The binder covered a patch of β-strands and connecting loops on a bulb-type lectin domain-containing protein from Otomorpha. Aromatic side chains lay across much of this surface, with a polar, acidic turn to one side. The binder, a minibinder of 77 residues, met it with a five-stranded sheet. All structures and changes in binding described here came from computation, not from experiment.

Target sequence: MRRNFLSMDEKLRKGDFLLSNNGEYKAVFQEDGNIVVYGWKPVWRSNTAGQTNASVLIMQGDCNCVMYTHGRALWHTNTHNPNVKDCRLTLRNDGRLVVENDGAVVWSSTN

Starting design: RVTSEIYTYDTDEDELSDEEAEAVAEAVAADRGLTLTAEDDFAGYPAQRYTAADGSEYRIAAISANGKLLLFIFRRN

Backbone model:
Amino acid sequence: MRRNFLSMDEKLRKGDFLLSNNGEYKAVFQEDGNIVVYGWKPVWRSNTAGQTNASVLIMQGDCNCVMYTHGRALWHTNTHNPNVKDCRLTLRNDGRLVVENDGAVVWSSTN
Amino acid sequence: RVTSEIYTYDTDEDELSDEEAEAVAEAVAADRGLTLTAEDDFAGYPAQRYTAADGSEYRIAAISANGKLLLFIFRRN
Repeated sequence: MRRNFLSMDEKLRKGDFLLSNNGEYKAVFQEDGNIVVYGWKPVWRSNTAGQTNASVLIMQGDCNCVMYTHGRALWHTNTHNPNVKDCRLTLRNDGRLVVENDGAVVWSSTN
Repeated sequence: RVTSEIYTYDTDEDELSDEEAEAVAEAVAADRGLTLTAEDDFAGYPAQRYTAADGSEYRIAAISANGKLLLFIFRRN
């Protein structure tokens, strides 16, 4: 069973997805470079379609979640924090994709 | 309740046109005995809606990119 989160320093590669715990939403890192949260309808997207050289989405140890191509950042949540204890990227049961820092939401998709 | 399936197929360096990708989605729907009910738009990608014999609704989309075909199947009771 797929998890609903990435822990610090974990990655999504293209073709991978997070699955919400209620099974109703998937956050997919797509081969076209887009990240899309799907329920019955799409509920959010990163708008990085066409970045076919995107290779990895990393929940970094500095609490920034970053999409890279060849070491260049293409998209990020802008959630860097020098005093990080525990961060994760979580797909919630309502279809929101969030970055949590020690349990507190510091970034949310807008749905 | 919504569930979904995702399949990835290698197309090597031969990217499928939108029409070719749609034909794959239609073949999958036919294999599952689904009846087409509407054309659809799915996050800016072409998709179609179907109905199963048990009344379930389906949306099927296929996206060709980067030498792969992604097939998405969504079911709603």

In the starting model, the binder's first strand lay against target F17 and K26. The middle of the sheet covered target V28 and Y38, several binder side chains gathered around target W40, and the far end met target Q30, E31 and D32. Each variant was made from, and compared with, the best design so far, here called the working design.

## I6F

The swap I6F, in the binder's first strand, was predicted to weaken binding greatly. Isoleucine had packed against target F17 and K26, whereas the phenylalanine variant could not be placed on the target with confidence. A rigid ring may have been too bulky here, though without a reliable model this remained a conjecture. The starting design was retained.

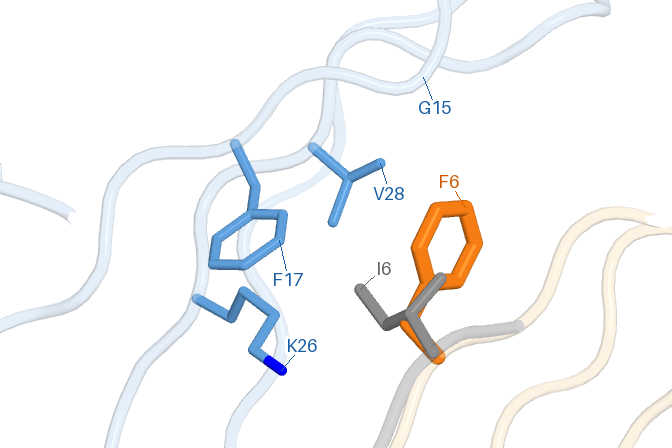
I6F beside target G15, F17, K26 and V28, with the old side chain in gray, the new one in orange and target residues in blue. Each close-up shows one of several predicted models, with close polar atoms joined by dashes; the discussion ignores those that don't recur across predictions.

## F42M and L70Q

Together, F42M in strand 2 and L70Q in strand 5 gave a large predicted gain. Binder F42 had rested on target Y38, K41 and P42, and methionine kept the contacts with Y38 and P42. Glutamine packed against target Q30 and E31 as leucine had, but added a hydrogen bond to the E31 backbone. Binder F72 also picked up target Q30.

An amide plausibly suited this polar turn better than a hydrocarbon, but the variant could not apportion credit between the swaps. Both entered the working design.

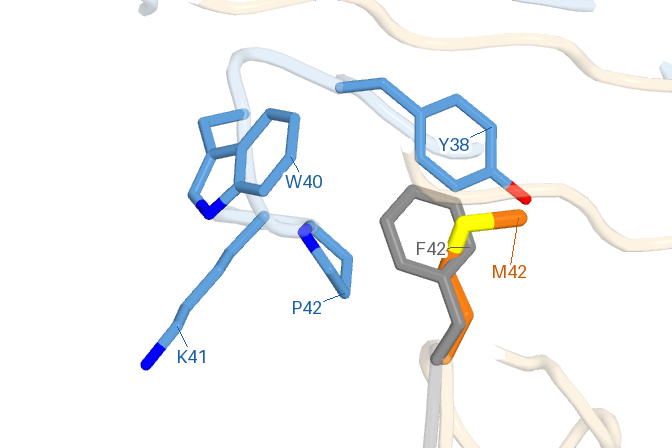
F42M among target Y38, W40, K41 and P42.

## I6H and R49Y

Combining I6H with R49Y, in strand 3, produced a poorer predicted binder. In the working design, I6 lay against target F17 and V28. Histidine kept F17 but exchanged V28 for packing and a hydrogen bond with target K26, while binder S4 lost its backbone hydrogen bond to that lysine. Tyrosine at 49 preserved the arginine's contact with target W40 and added K41, which binder M42 now touched too.

A ring at position 6 may have disturbed the first strand, consistent with I6F, although R49Y could also have been responsible. Neither was kept.

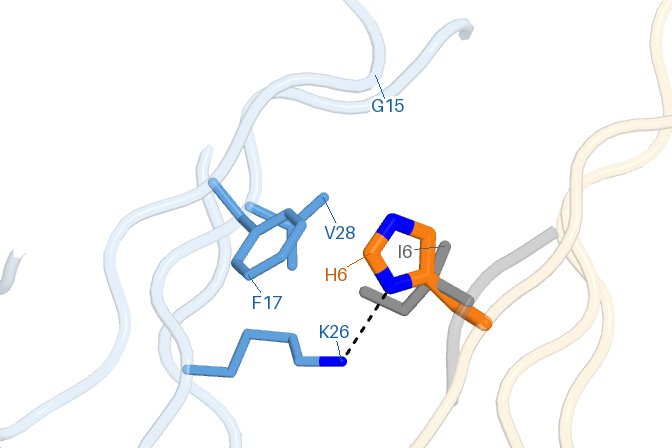
I6H with target G15, F17, K26 and V28.

## R59H

Predicted binding was essentially unchanged by R59H, in strand 4. Like arginine, histidine packed on target W40 and hydrogen-bonded to its backbone. It also touched target K41, as did binder M42, without evident benefit. Either side chain apparently supplied the donor and flat surface that this site used, and arginine stayed.

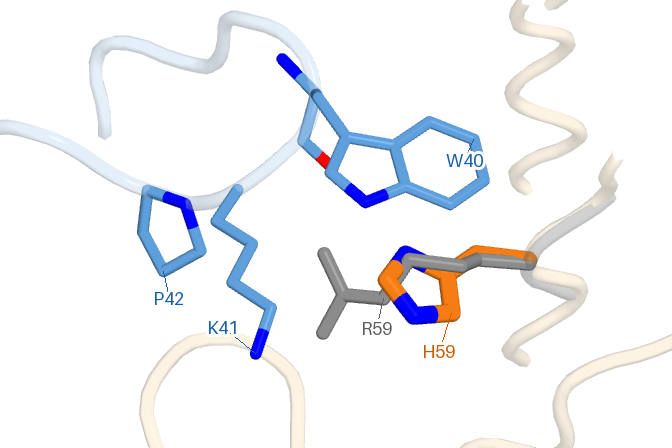
R59H next to target W40, K41 and P42.

## E22L

With E22L, in the first helix, the binder was predicted to bind better. Neither residue made steady contact with the target. Elsewhere, binder R1 gained a salt bridge to target E24, and binder N66 lost its hydrogen bond to target E31. These shifts did not clearly explain the result, and an indirect effect through the binder's fold or charge was possible. The swap was carried forward.

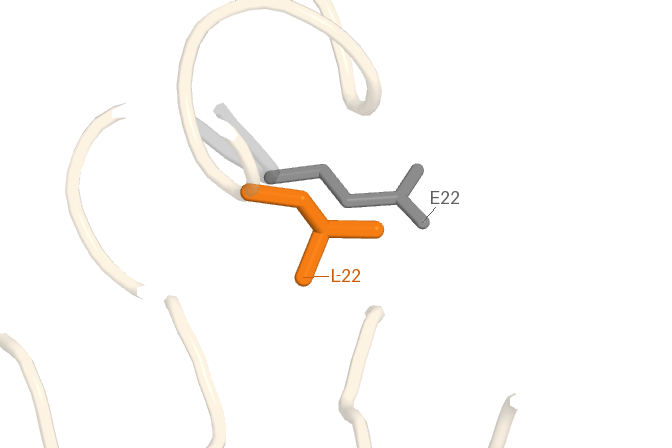
E22L, with no target residue near enough to be drawn.

## Y45K and K68T

The pair Y45K, in strand 3, and K68T, in strand 5, was predicted to weaken binding sharply. Binder Y45 had packed on target D32 and formed hydrogen bonds with Q30, D32 and N34. Lysine only grazed D32, despite its complementary charge. Threonine at 68 still touched target E31, as lysine had, and new contacts from binder N66 to target T52 and binder Q70 to target Q30 did not compensate.

Loss of the tyrosine's hydrogen bonds was the likelier cause, but the swaps were not separated. Both were discarded.

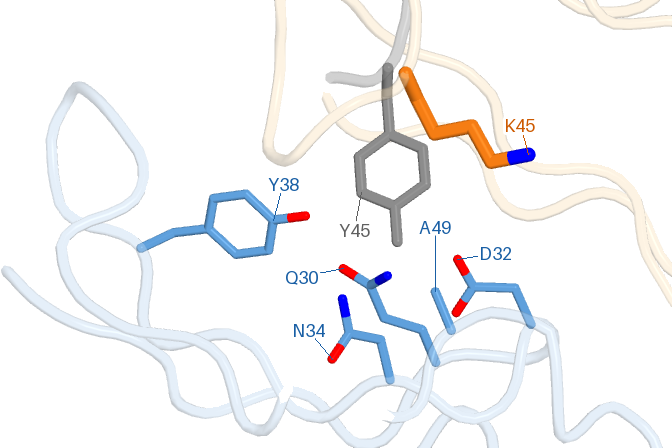
Y45K facing target Q30, D32, N34, Y38 and A49.

## L36P

L36P, in strand 2, made no appreciable difference to predicted binding. The position lacked a steady target contact before and after. Proline removes a backbone hydrogen-bond donor and often disrupts strands, but it appeared to be tolerated here. The working design kept leucine.

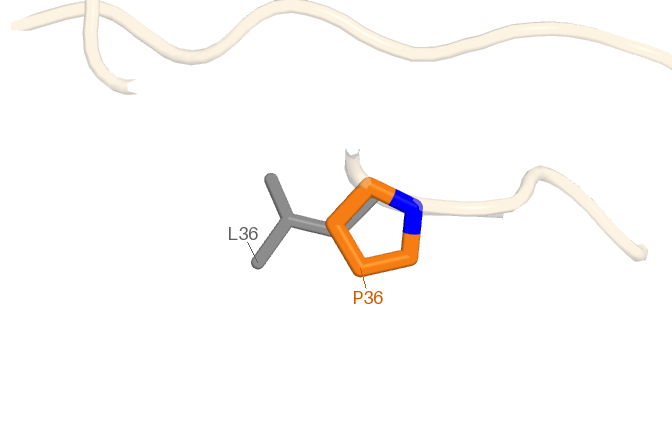
L36P, with no target residue within drawing range.

## A61M

A61M, in strand 4, was predicted to strengthen binding. Alanine had made no steady contact with the target, whereas methionine reached target Y38, and binder N66 gained packing against target E31. The long, flexible side chain probably filled unused space beside the aromatic ring. M61 joined the working design.

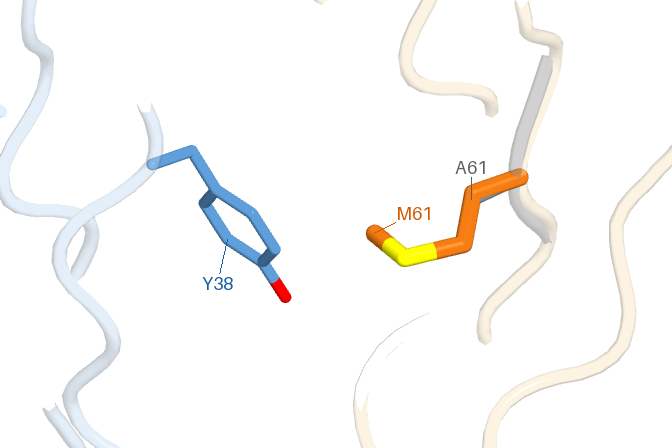
A61M beside target Y38.

## Q70R

The Q70R variant was predicted to bind about as well as the working design. Arginine formed a salt bridge with target E31 in place of glutamine's packing and backbone hydrogen bond. Meanwhile, binder I63, K68 and F72 lost their contacts with target D32, E31 and Q30, respectively. The charge pair may have merely offset a looser fit around the turn. Glutamine was retained.

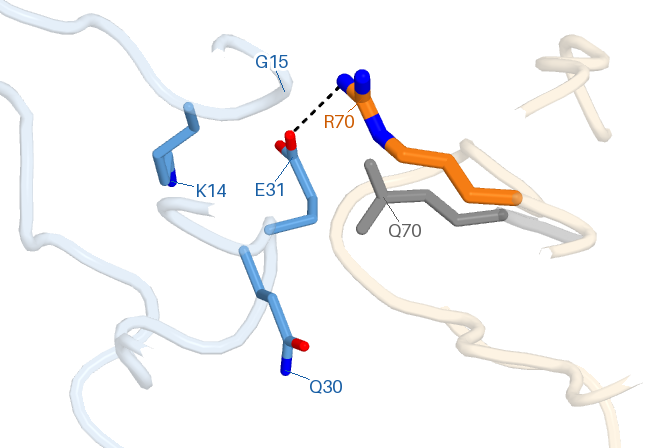
Q70R near target K14, G15, Q30 and E31.

## M42F

Restoring phenylalanine with M42F brought a predicted loss. Methionine had by then been packing on target Y38 alone, while the ring touched Y38, W40, K41 and P42, so broader contact did not account for the outcome. The flexible side chain may have let the surrounding sheet settle more favorably. This single swap supported keeping M42 and suggested that it had contributed to the earlier paired gain.

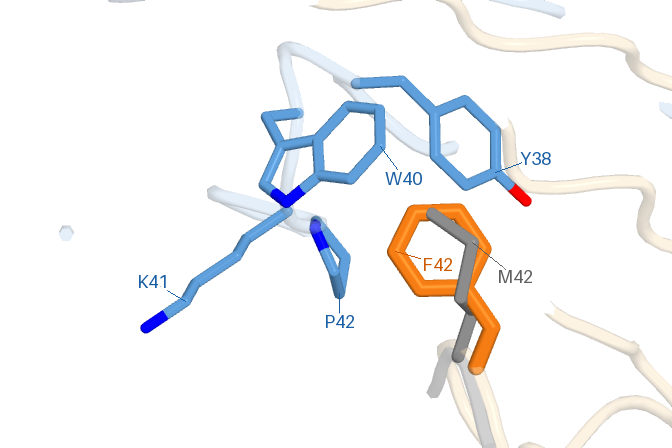
M42F against target Y38, W40, K41 and P42.

## S4N

S4N, in strand 1, yielded a poorer predicted binder. Serine had made both backbone and side-chain hydrogen bonds to target K26. Asparagine preserved the backbone bond, but its side chain only packed against the lysine. The short hydroxyl group seemed better placed for the second bond, and serine remained.

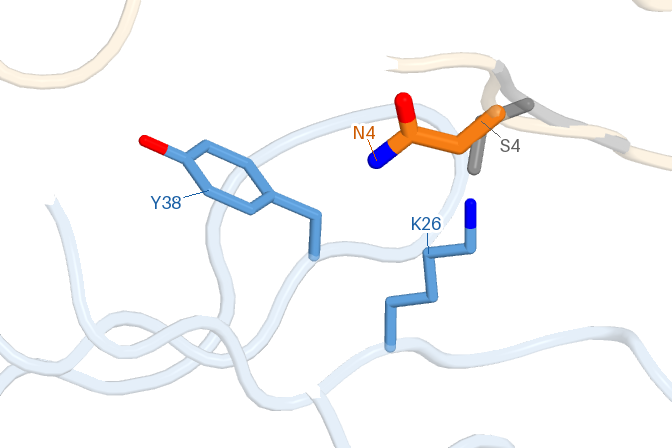
S4N with target K26 and Y38.

## E5T and A65M

The variant carrying E5T, in strand 1, and A65M, in strand 4, was predicted to bind worse. Position 5 made only marginal contact with target K26 in either form. Methionine at 65 kept alanine's packing on target E31 and D32 and extended to T52.

The contacts offered no clear explanation. Added hydrophobic bulk at the acidic turn or removal of a negative charge near target K26 might have been unfavorable. Neither swap was adopted.

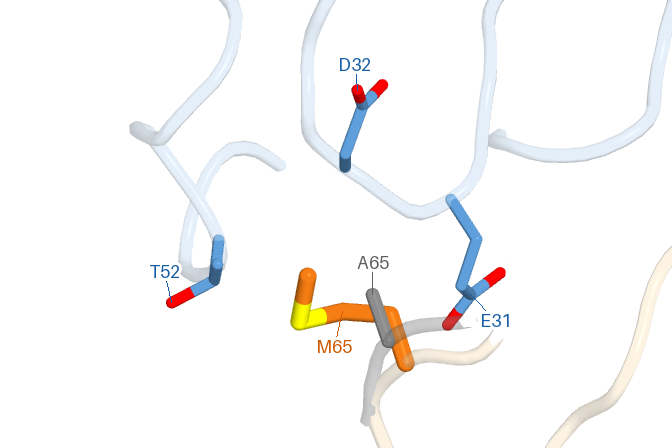
A65M beside target E31, D32 and T52.

## K68D

A predicted loss followed the charge reversal K68D. Lysine had packed against target E31, whereas aspartate set a negative charge close to that glutamate, and binder N66 lost its own contact with it. Repulsion between the carboxylates was the most plausible cause. Lysine was kept.

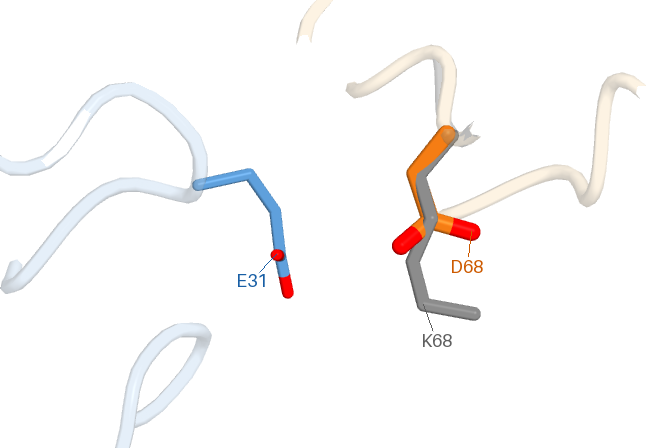
K68D next to target E31.

## T37V

T37V, in strand 2, was neutral for predicted binding. The swap replaced a hydroxyl with a methyl group while preserving the branched shape, and neither residue engaged the target steadily. The working design was left as it stood.

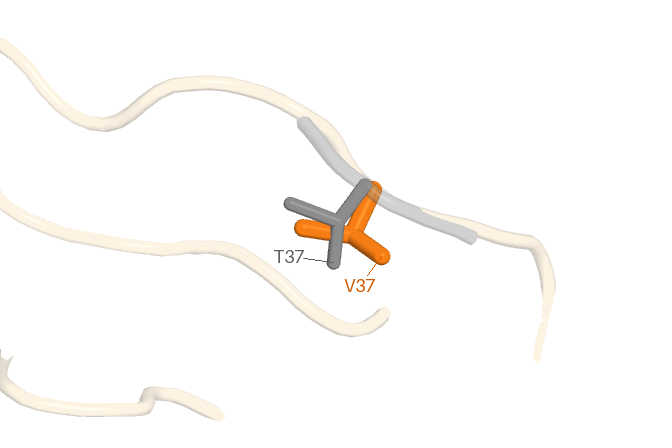
T37V, with no target residue close enough to appear.

## R76M

R76M, in strand 5, caused a large predicted loss. Arginine had packed on target W40, and with methionine no dependable model of the complex emerged. A guanidinium group can stack on an indole ring and form a cation–π interaction, which methionine cannot reproduce. That might have been the missing element, although the uncertain model could not show it. Arginine stayed.

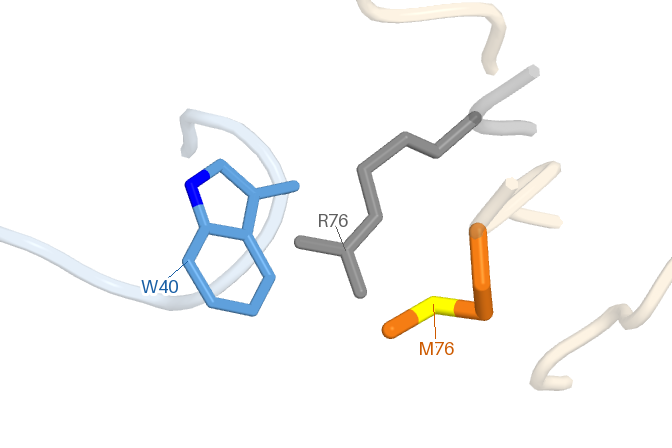
R76M beside target W40.

## F74Y

The F74Y variant, altered in strand 5, was a far poorer predicted binder. Both rings packed on target Y38 and W40. Binder S4 gained packing on target K26 and binder N66 lost contact with target E31, changes too modest to explain the result. The added hydroxyl may have been crowded, or buried without a hydrogen-bond partner. Phenylalanine was retained.

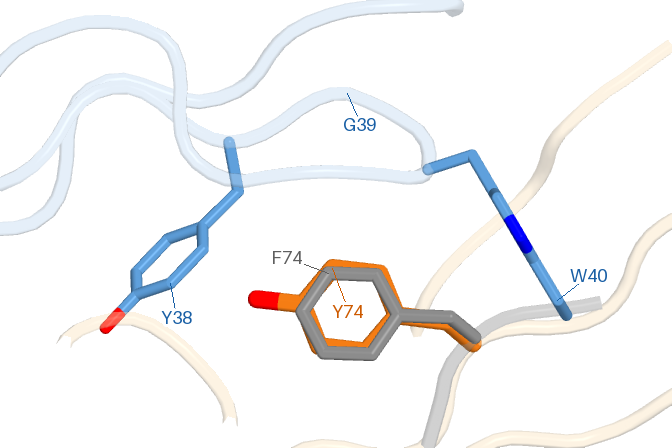
F74Y with target Y38, G39 and W40.

## R76E

R76E was predicted to weaken binding severely. Glutamate still packed on target W40, and binder N66 gained a contact with target T52. Touching the tryptophan thus appeared insufficient. Since neutral and acidic replacements had both fared badly, arginine's positive charge or planar end group probably mattered. The swap was not kept.

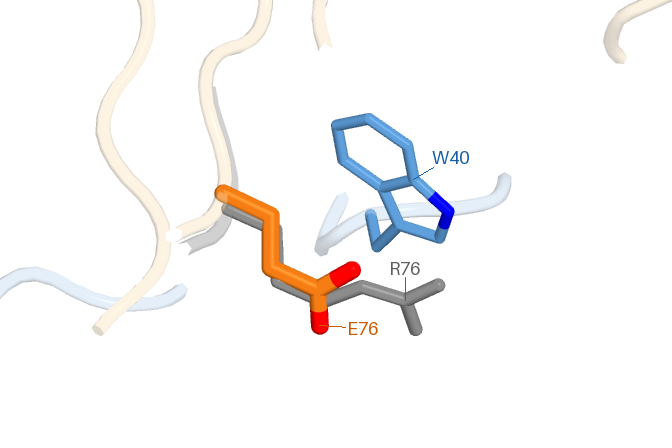
R76E against target W40.

## M61V

Shortening the side chain with M61V gave a variant predicted to bind worse. Valine lost methionine's contact with target Y38, and a new contact between binder M42 and target K41 did not make up for it. Alanine had also fallen short of the ring, suggesting that the position needed reach as well as hydrophobicity. Methionine remained.

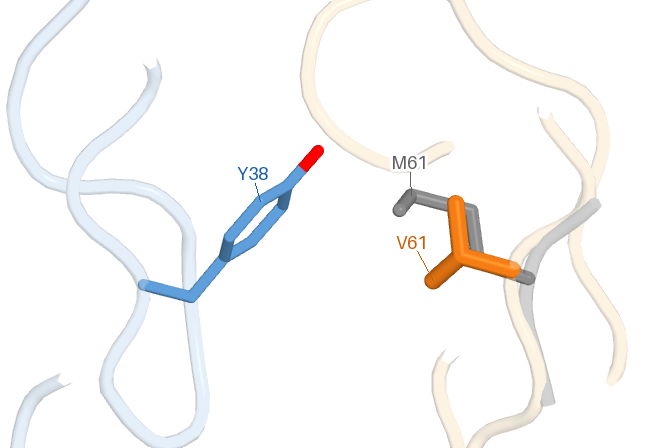
M61V near target Y38.

## The resulting design

The best design overall carried E22L, F42M, A61M and L70Q. It was predicted to bind far better than the starting design, and its interface was modelled with confidence.

Final design: RVTSEIYTYDTDEDELSDEEALAVAEAVAADRGLTLTAEDDMAGYPAQRYTAADGSEYRIMAISANGKLQLFIFRRN

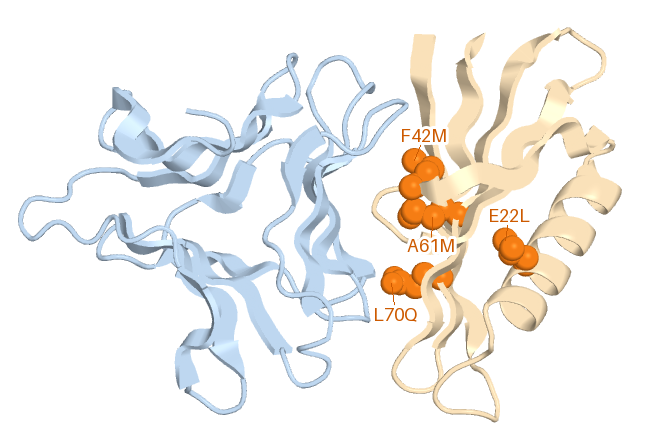
The whole final complex, with the target in pale blue, the binder in pale orange and the side chains that differ from the start as orange spheres.

## What the target asks of a binder

The predictions favored close, largely nonpolar packing around target Y38 and W40. Binder F72 and F74 covered this region, and even an added hydroxyl at 74 was costly. Methionine was preferred to phenylalanine at binder position 42 and to shorter residues at 61. Against target W40, binder position 76 called for arginine, whereas 59 accepted arginine or histidine.

The edges favored well-placed polar groups. At target K26, serine at binder position 4 outperformed asparagine, and nearby, isoleucine at 6 was retained against target F17 and V28. At the acidic turn, the best models kept the hydrogen bonds of binder Y45 to target Q30, D32 and N34, with glutamine or arginine at 70 and lysine at 68 facing target E31. Away from the interface, leucine at binder position 22 was favored for reasons that remained unclear.

The predictions argued against a bulky ring at binder position 6, a negative charge beside target E31, and the loss of binder R76. They also gave no reason to pursue extra contacts for their own sake, since side chains that touched more of the target often brought no predicted gain.